# Designing a minibinder against a *Malaciobacter mytili* glycosyl transferase domain

The target is a glycosyl transferase family 1 domain-containing protein from *Malaciobacter mytili*.

Target sequence: MNSENKIIFFTAKNFKTSGIKEFIDIISNINYKNIQVIIAGDNKQITALKFQVSKLAIKDKILFLEDYKQLDKLYYLADIFILPTHSSAFATNILKAMFAKCAVFISSYSSAREVVDVFSTMNTPSDGSTVFKVDALLGRKEDLKLIKKQNKQAAEEFTLDKSLEKMHTLIQSV

Starting binder sequence: MTKEELEKLSNEELVDYLDKNFGFDKSPEDITDEQRDAIRDVDAERPEPVQIFLKKLKEEQENN

Co-folded model of the target and the binder:
């Protein structure tokens, strides 16, 4: 029975450009019932978000953490990290989530898309297929475990590749 | 600790375990795969300790 508790996580320095609206839309439309959502960010943005979602039923499943000092540890407590970013910047938060063995979803707008497989990539921040993919992972324990393991391996491989590029650059400059 | 060992703990004991291993004094790098997997496996069936831990940390943060 798919009644297990699952934790979905969002955090960003800038909520608007990182797709907080699209994140709320996703969690509001998934069918899996037993979820807890964690949203962490600065006090001003969290306070504004609380007012924005106050009329939504999903608000009862959200734990808001403002100015949380141990933010990086939250990745280790989560099952899925979703970042529907509008930014092209490399979202290092995706690597943190992958190292912590989260399933991840990131928009293709971000250069960090190169670290994830196509299943974990949103064509746009508002990609309608994401809801169904999230529901699928929440309901399929073994698939979720597999993608978590694959994500950690991918993050480790990416970090190693960057170290090798740095080493090659040093050799060329001598 | 394993999933089996954590399942034997009371809610209070498991919250204490979370505080010691995921609290302010610990680096994220100190969290092992085994600890991470075990906590998620326990939370899947027994969500209260993690919920209490997170709310407790939020309250402590607001008082600082």
């Amino acid at each position: 029975m798919n009644s297990e508790n699952k934790i979905i996580f969002f955090t960003a320095k800038n909520f608007k450009t990182s797709g907080i609206k699209e994140f709320i839309d996703i969690i509001s439309n998934i069918n899996y019932k037993n979820i807890q959502v964690i949203i962490a960010g600065d006090n001003k943005q969290i306070t504004a978000l609380k007012f924005q979602v106050s009329k939504l039923a999903i608000k009862d499943k959200i734990l808001f953490l403002e100015d949380y000092k141990q933010l990086d540890k939250l990745y280790y407590l989560a099952d899925i990290f979703i970042l529907p970013t509008h930014s092209s910047a490399f979202a290092t938060n995706i690597l943190k989530a992958m190292f912590a063995k989260c399933a991840v979803f990131i928009s293709s707008y971000s250069s960090a898309r190169e670290v994830v497989d196509v299943f974990s990539t949103m064509n746009t921040p508002s990609d309608g297929s994401t809801v169904f993919k999230v529901d699928a992972l929440l309901g399929r324990k073994e698939d979720l475990k597999l993608i978590k393991k694959q994500n950690k391996q991918a993050a480790e491989e990416f970090t190693l590749d960057k170290s090798l590029e740095k080493m090659h650059t040093l050799i060329q400059s001598v | 600790m394993t999933k089996e060992e954590l399942e034997k703990l009371s809610n209070e004991e498991l919250v204490d375990y979370l505080d010691k291993n995921f609290g302010f004094d610990k680096s994220p790098e100190d969290i092992t795969d085994e600890q991470r997997d075990a906590i998620r496996d326990v939370d899947a069936e027994r969500p209260e300790p993690v919920q209490i831990f997170l709310k407790k940390l939020k309250e402590e943060q607001e008082n600082n």

Every structure and every change in binding described here is a computational prediction, unconfirmed by measurement.

## Helix 3, helix 2 and the loop between them

True or false: changing the binder's aspartate 41 to tryptophan would outperform the starting design? False, it is predicted to bind far worse. Asp41, on helix 3, only grazes the target's Lys145, and with tryptophan no reliable bound arrangement emerges. A large aromatic group may suit this charged spot poorly, but there are no new contacts to check. The starting design stays.

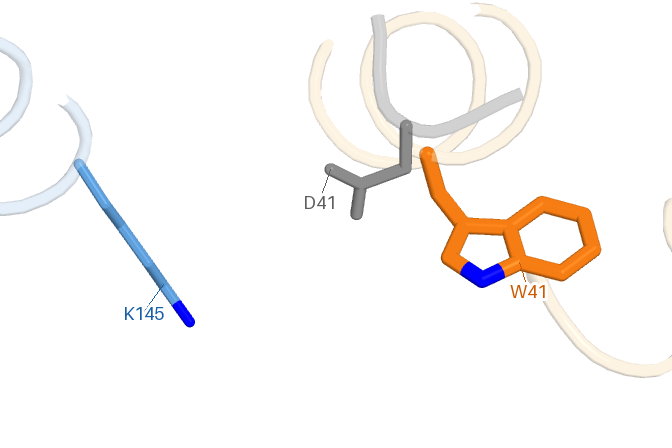
Aspartate 41 to tryptophan near the target's Lys145, with the old side chain gray, the new one orange and target residues blue. Here and below, any dashes link polar atoms that lie close in one sampled model; the description keeps to bonds found in a majority of the models.

Does changing phenylalanine 24 to glutamate disrupt association with the target? No, the prediction is that it promotes association. Both residues at this loop position rest against the target's Gln70 and hydrogen-bond to it through the binder's backbone. Those contacts do not explain the gain, though an acid may suit a polar surface near the target's Lys69 and Lys73. Glu24 is carried forward.

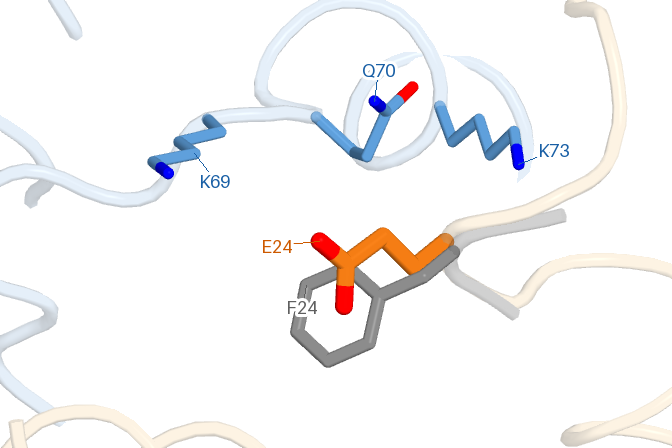
Phenylalanine 24 to glutamate, with the target's Lys69, Gln70 and Lys73.

What would you expect phenylalanine 22 to methionine to do to binding? It is predicted to weaken it greatly. The binder's Phe22, on helix 2, lies against the target's Tyr76 and Leu77, whereas the methionine variant cannot be placed with confidence. Both side chains are hydrophobic, so the ring's broad, rigid shape probably matters. Phe22 stays.

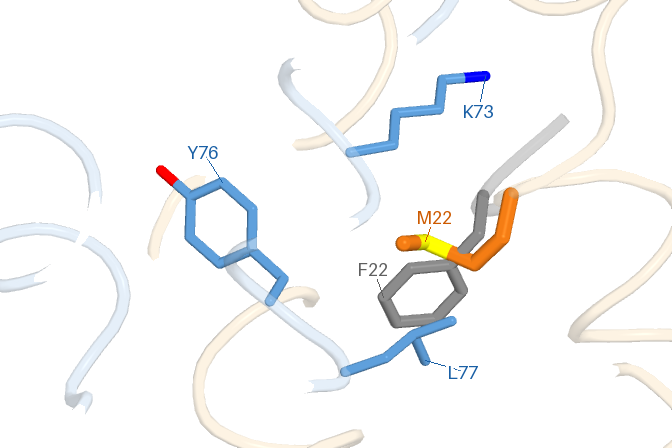
Phenylalanine 22 to methionine, with the target's Lys73, Tyr76 and Leu77.

With glutamate 24 to leucine, does the binder become less sticky toward the target? Yes, it is modelled as less sticky. Leucine still touches the target's Gln70, but the backbone hydrogen bond disappears. Since phenylalanine had that bond and also trails glutamate, the likelier lesson is that this position prefers an acidic or polar group to a greasy one. Glu24 stays.

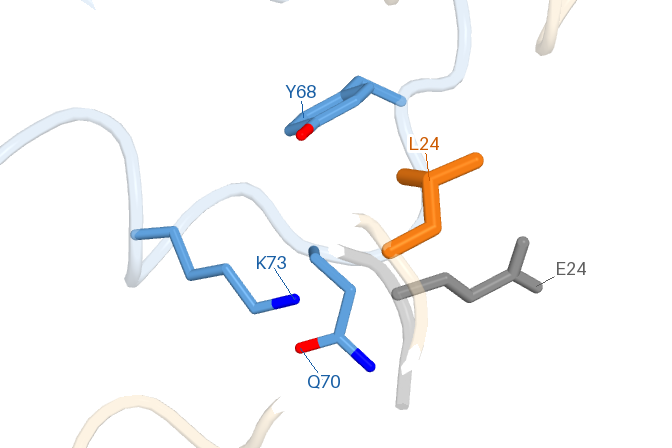
Glutamate 24 to leucine, with the target's Tyr68, Gln70 and Lys73.

## Helix 3 against the target's backbone

Would arginine 36 to methionine bind any differently from the best design so far? Yes, more weakly by prediction. From helix 3, the binder's Arg36 hydrogen-bonds to the backbone of the target's Ala78, Ala100 and Lys101 while leaning on Tyr76. Methionine keeps nonpolar contact with Tyr76 and Lys101 but cannot donate those bonds, which probably accounts for the loss. The substitution is dropped.

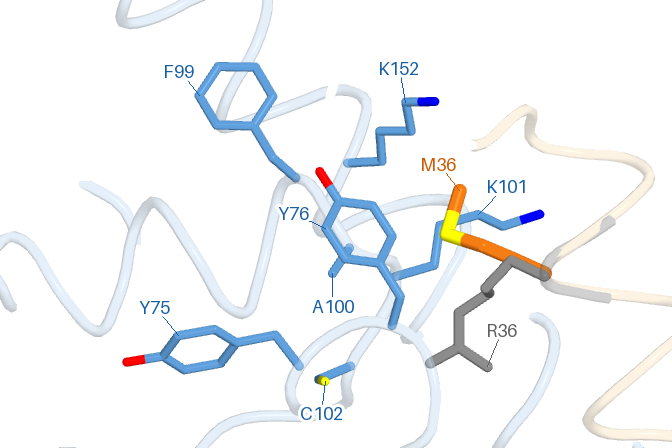
Arginine 36 to methionine, with the target's Tyr76, Ala100 and Lys101.

True or false: aspartate 43 to tyrosine would beat the best design so far? False, its computed binding is much poorer. The binder's Asp43, on helix 3, hydrogen-bonds to the target's Asn5. Tyrosine trades that bond for packing against Asn5, Lys6 and Ile7, and farther away the binder's Ile31 loses touch with the target's Tyr76. The added bulk seems to unsettle the fit, so Asp43 stays.

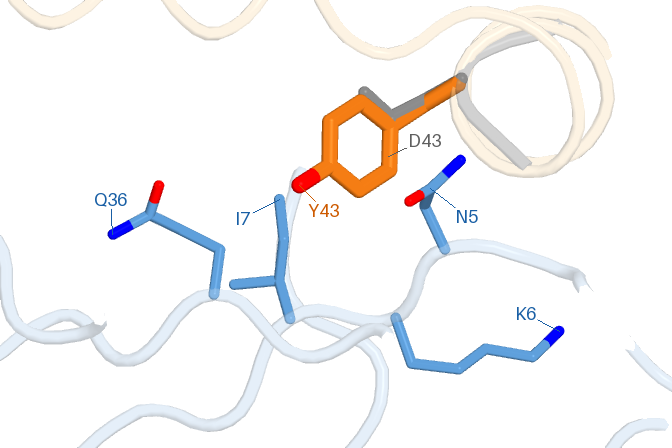
Aspartate 43 to tyrosine, with the target's Asn5, Lys6 and Ile7.

Does arginine 36 to lysine disrupt association? No, association is predicted to improve. Lysine keeps the hydrogen bonds to the backbone of the target's Ala78, Ala100 and Lys101 and adds one to that of Tyr75. It also avoids arginine's close approach to the target's positively charged Lys148. Its compact ammonium tip probably fits this cluster of carbonyls better than the broad guanidinium group does. Lys36 is carried forward.

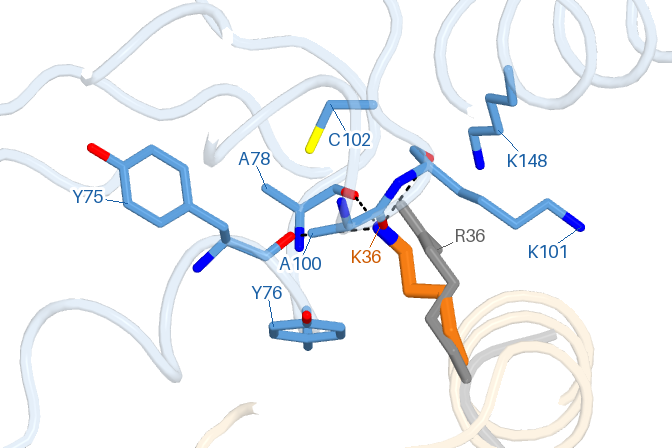
Arginine 36 to lysine, with the target's Tyr75, Ala78, Ala100, Lys101 and Lys148.

What would you expect from lysine 36 to isoleucine together with phenylalanine 53 to tryptophan? The expected result is much weaker binding. Isoleucine retains only contact with the target's Tyr76 and gives up all of lysine's hydrogen bonds. On helix 4, Trp53 meets the target's Leu77 just as Phe53 does. The lost bonds are the natural suspect, but this round cannot separate the substitutions, and neither is kept.

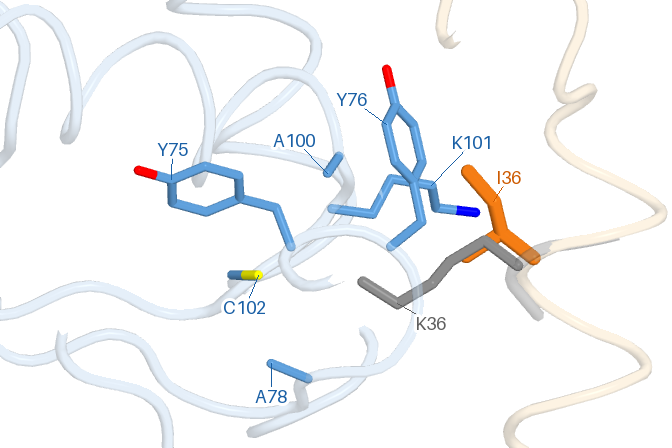
Lysine 36 to isoleucine, with the target's Tyr75, Tyr76, Ala78, Ala100 and Lys101.

## The loop and the helices around it

With proline 28 to leucine, does the binder become less sticky? No, it is predicted to be about equally sticky. The binder's Pro28 sits in the loop against the target's Asp72 and Lys73. Leucine keeps those contacts and also reaches Tyr76, with no clear benefit, perhaps because it gives up proline's rigidity. Pro28 stays.

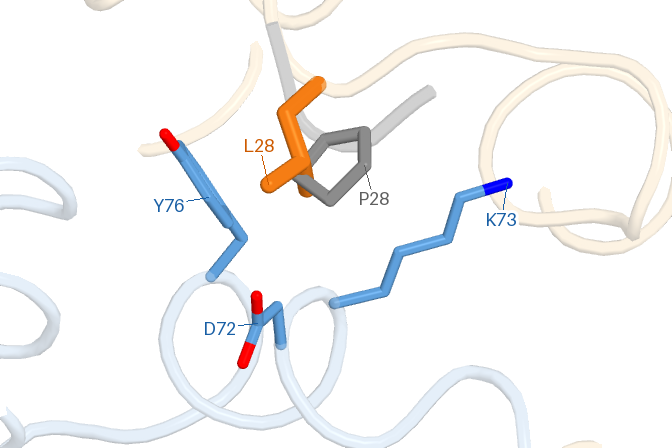
Proline 28 to leucine, with the target's Asp72, Lys73 and Tyr76.

Would phenylalanine 22 to valine, paired with aspartate 43 to asparagine, change binding? Yes, the modelled binding is far weaker, and no dependable complex results. Valine is probably too short to cover the target's Tyr76 and Leu77 as the ring does. Asparagine could in principle still hydrogen-bond to the target's Asn5, but it lacks aspartate's charge. Either substitution could be responsible, and both are discarded.

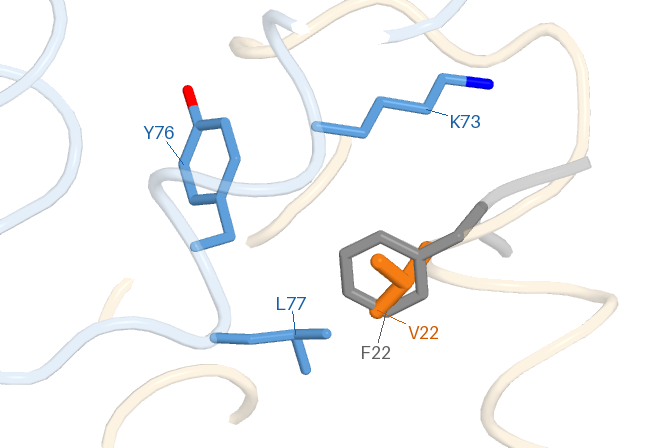
Phenylalanine 22 to valine, with the target's Lys73, Tyr76 and Leu77.

True or false: lysine 26 to arginine would outperform the best design so far? False, it is predicted to fall far short. The binder's Lys26 uses its loop backbone to hydrogen-bond to the target's Lys73. Arginine instead forms a salt bridge with the target's Asp79, and the binder shifts position. Its Phe22 leaves the target's Tyr76, and its Gly23 and Glu24 lose their backbone hydrogen bonds. The new ion pair apparently cannot repay those losses, so Lys26 stays.

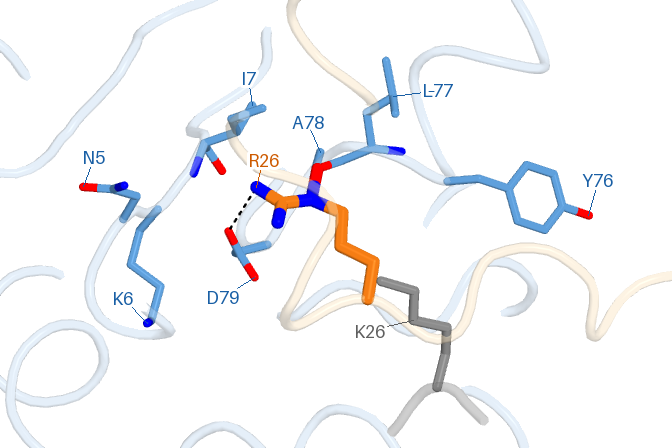
Lysine 26 to arginine, with the old binder laid onto the new pose, near the target's Tyr76, Leu77 and Asp79.

Does aspartate 33 to lysine disrupt association? Yes, severely, according to the prediction. The binder's Asp33, on helix 3, forms a salt bridge with the target's Lys152 and touches Lys101. With lysine here, the binder has no trustworthy placement. A positive charge facing these target lysines is probably repelled. Asp33 stays.

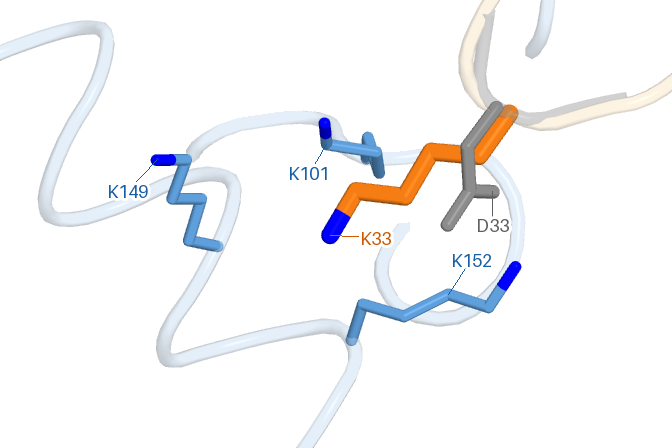
Aspartate 33 to lysine, laid onto the earlier design's pose, with the target's Lys101, Lys149 and Lys152.

What would you expect isoleucine 31 to aspartate, together with lysine 58 to glutamine, to do? Predicted binding drops sharply, and how the variant would sit is uncertain. In the loop, the binder's Ile31 presses on the target's Lys73 and Tyr76, a nonpolar contact that aspartate would struggle to replace. On helix 4, Lys58 touches the target's Leu63 and lies near its like-charged Lys50, a repulsion that glutamine should remove. Chemistry points toward position 31, but neither substitution is isolated. Both are dropped.

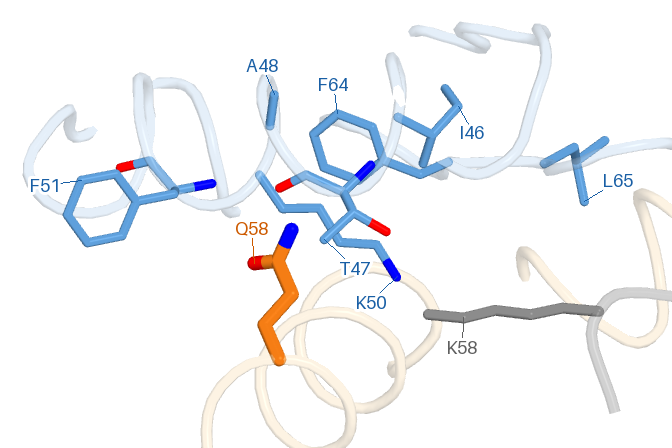
Lysine 58 to glutamine, laid onto the earlier design's pose, with the target's Lys50, Phe64 and Leu65.

## From helix 4 across the interface

With glutamine 61 to phenylalanine, does the binder become less sticky? Yes, it is computed to be less sticky. The binder's Gln61, on helix 4, rests on the target's Tyr68 and hydrogen-bonds to the backbone of Glu66. Phenylalanine touches Asp67 and Tyr68 but cannot make that bond, and the binder's Gly23 also loses its bond to the target's Lys73. A polar side chain seems better suited here, and Gln61 stays.

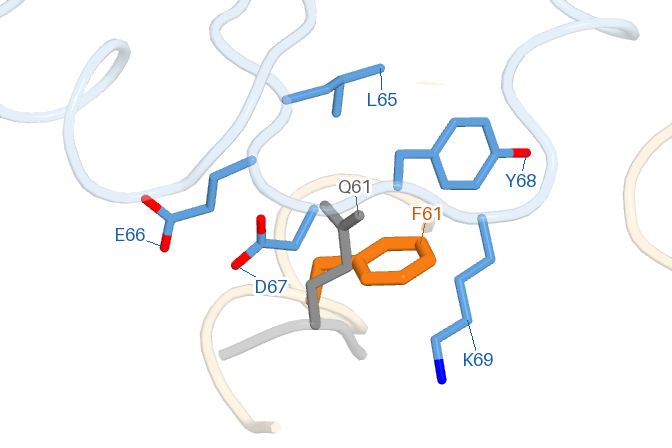
Glutamine 61 to phenylalanine, with the target's Glu66, Asp67 and Tyr68.

Would lysine 26 to aspartate bind any differently from the best design so far? No, the prediction is essentially unchanged. Asp26 makes no lasting contact with the target. The backbone hydrogen bonds from binder positions 23 and 26 to the target's Lys73 disappear, while one from the binder's Asn21 appears and may compensate. Position 26 evidently needs no positive charge, though Lys26 is retained.

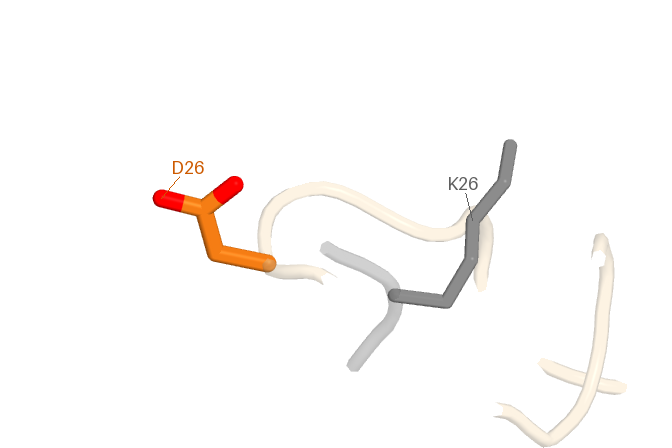
Lysine 26 to aspartate, with the old binder laid onto the new pose and no target residue close enough to draw.

True or false: aspartate 33 to alanine would outperform the best design so far? False, the two are predicted to roughly tie. Alanine touches the target's Lys152 but cannot form aspartate's salt bridge with it. That bridge therefore looks dispensable, and the earlier result with lysine more likely reflects added positive charge or bulk than the missing acid. Asp33 stays.

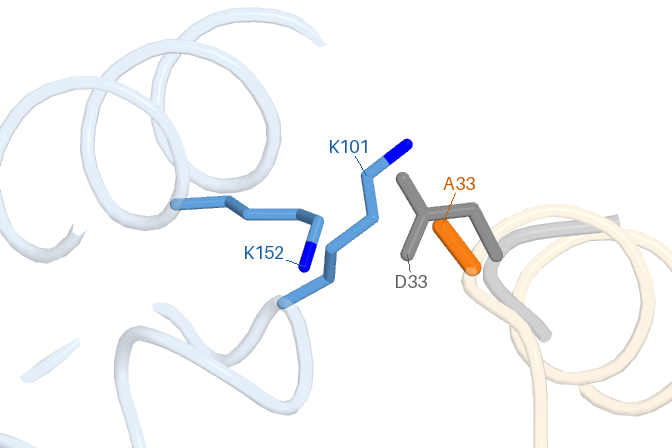
Aspartate 33 to alanine, with the target's Lys101 and Lys152.

Does lysine 36 to leucine disrupt association? Yes, the predicted disruption is large. Leucine still lies against the target's Tyr76 and Lys101, but the hydrogen bonds to the target's backbone vanish, and the binder's Arg40 loses its hold on the target's Ile7 and Leu77. As with methionine, packing alone seems unable to replace a charged hydrogen-bond donor. Lys36 stays.

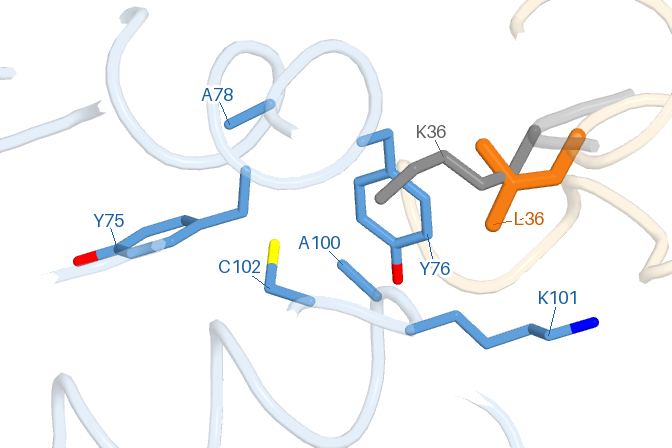
Lysine 36 to leucine, with the target's Tyr75, Tyr76, Ala78, Ala100 and Lys101.

What would you expect from aspartate 43 to tyrosine combined with alanine 44 to serine? Binding is predicted to be far weaker, with no convincing bound structure. On helix 3, both original residues hydrogen-bond to the target's Asn5, Ala44 through its backbone, and Ala44 also touches the target's Glu4. Tyrosine alone already fares very poorly, so serine offers no rescue, and its own effect is unknown. Neither is kept.

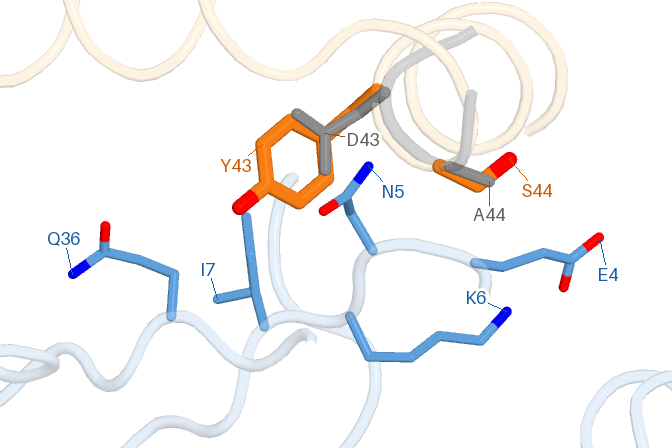
Aspartate 43 to tyrosine and alanine 44 to serine, with the target's Glu4, Asn5, Lys6 and Ile7.

With asparagine 21 to isoleucine and lysine 55 to glutamate, does the binder become less sticky? No, it is predicted to become stickier. On helix 2, Asn21 only brushes the target's Lys73, and Ile21 has no persistent target contact. On helix 4, Glu55 settles against the target's Leu63, where Lys55 had no steady partner. The binder's Lys58 no longer sits close to the target's Lys50, and its Pro28 gains contact with Tyr76, although its Glu24 loses the bond to Gln70. Less repulsion may help, but neither substitution can be credited alone. Both are carried forward.

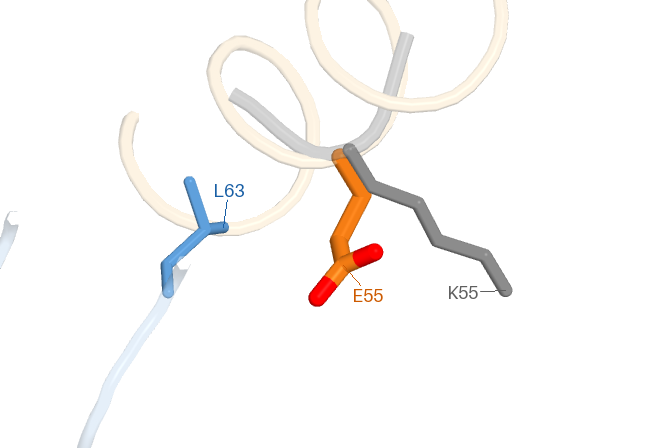
Lysine 55 to glutamate, with the target's Leu63.

## What this target wants from a binder

The best design overall carries Ile21, Glu24, Lys36 and Glu55. It is predicted to bind far better than the starting design, and its interface is modelled with confidence.

Final binder sequence: MTKEELEKLSNEELVDYLDKIFGEDKSPEDITDEQKDAIRDVDAERPEPVQIFLEKLKEEQENN

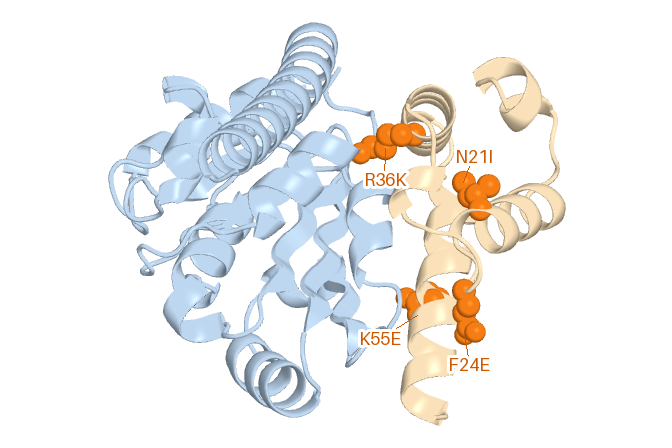
The final complex, with the target pale blue, the binder pale orange and the side chains that differ from the start as orange spheres.

The predictions favor a binder that covers the target's Tyr76 and Leu77 with nonpolar side chains and supplies hydrogen bonds around them. Binder position 22 does best with phenylalanine, supported by Pro28, Ile31 and Phe53. Position 36 favors lysine, then arginine, for bonding to the target's backbone. Position 43 favors aspartate beside the target's Asn5, position 61 glutamine near Tyr68, and position 24 glutamate. The binder's Asp37 and Arg40 form salt bridges with the target's Lys101 and Asp79, but their importance is untested. Ile21 and Glu55 are supported only as a pair.

There is room for leucine at binder position 28, aspartate at 26 and alanine at 33. The predictions argue against hydrophobic residues at 24 and 36, large aromatics at 41, 43 and 61, loss of the ring at 22, arginine at 26, and a positive charge at 33 facing the target's lysines.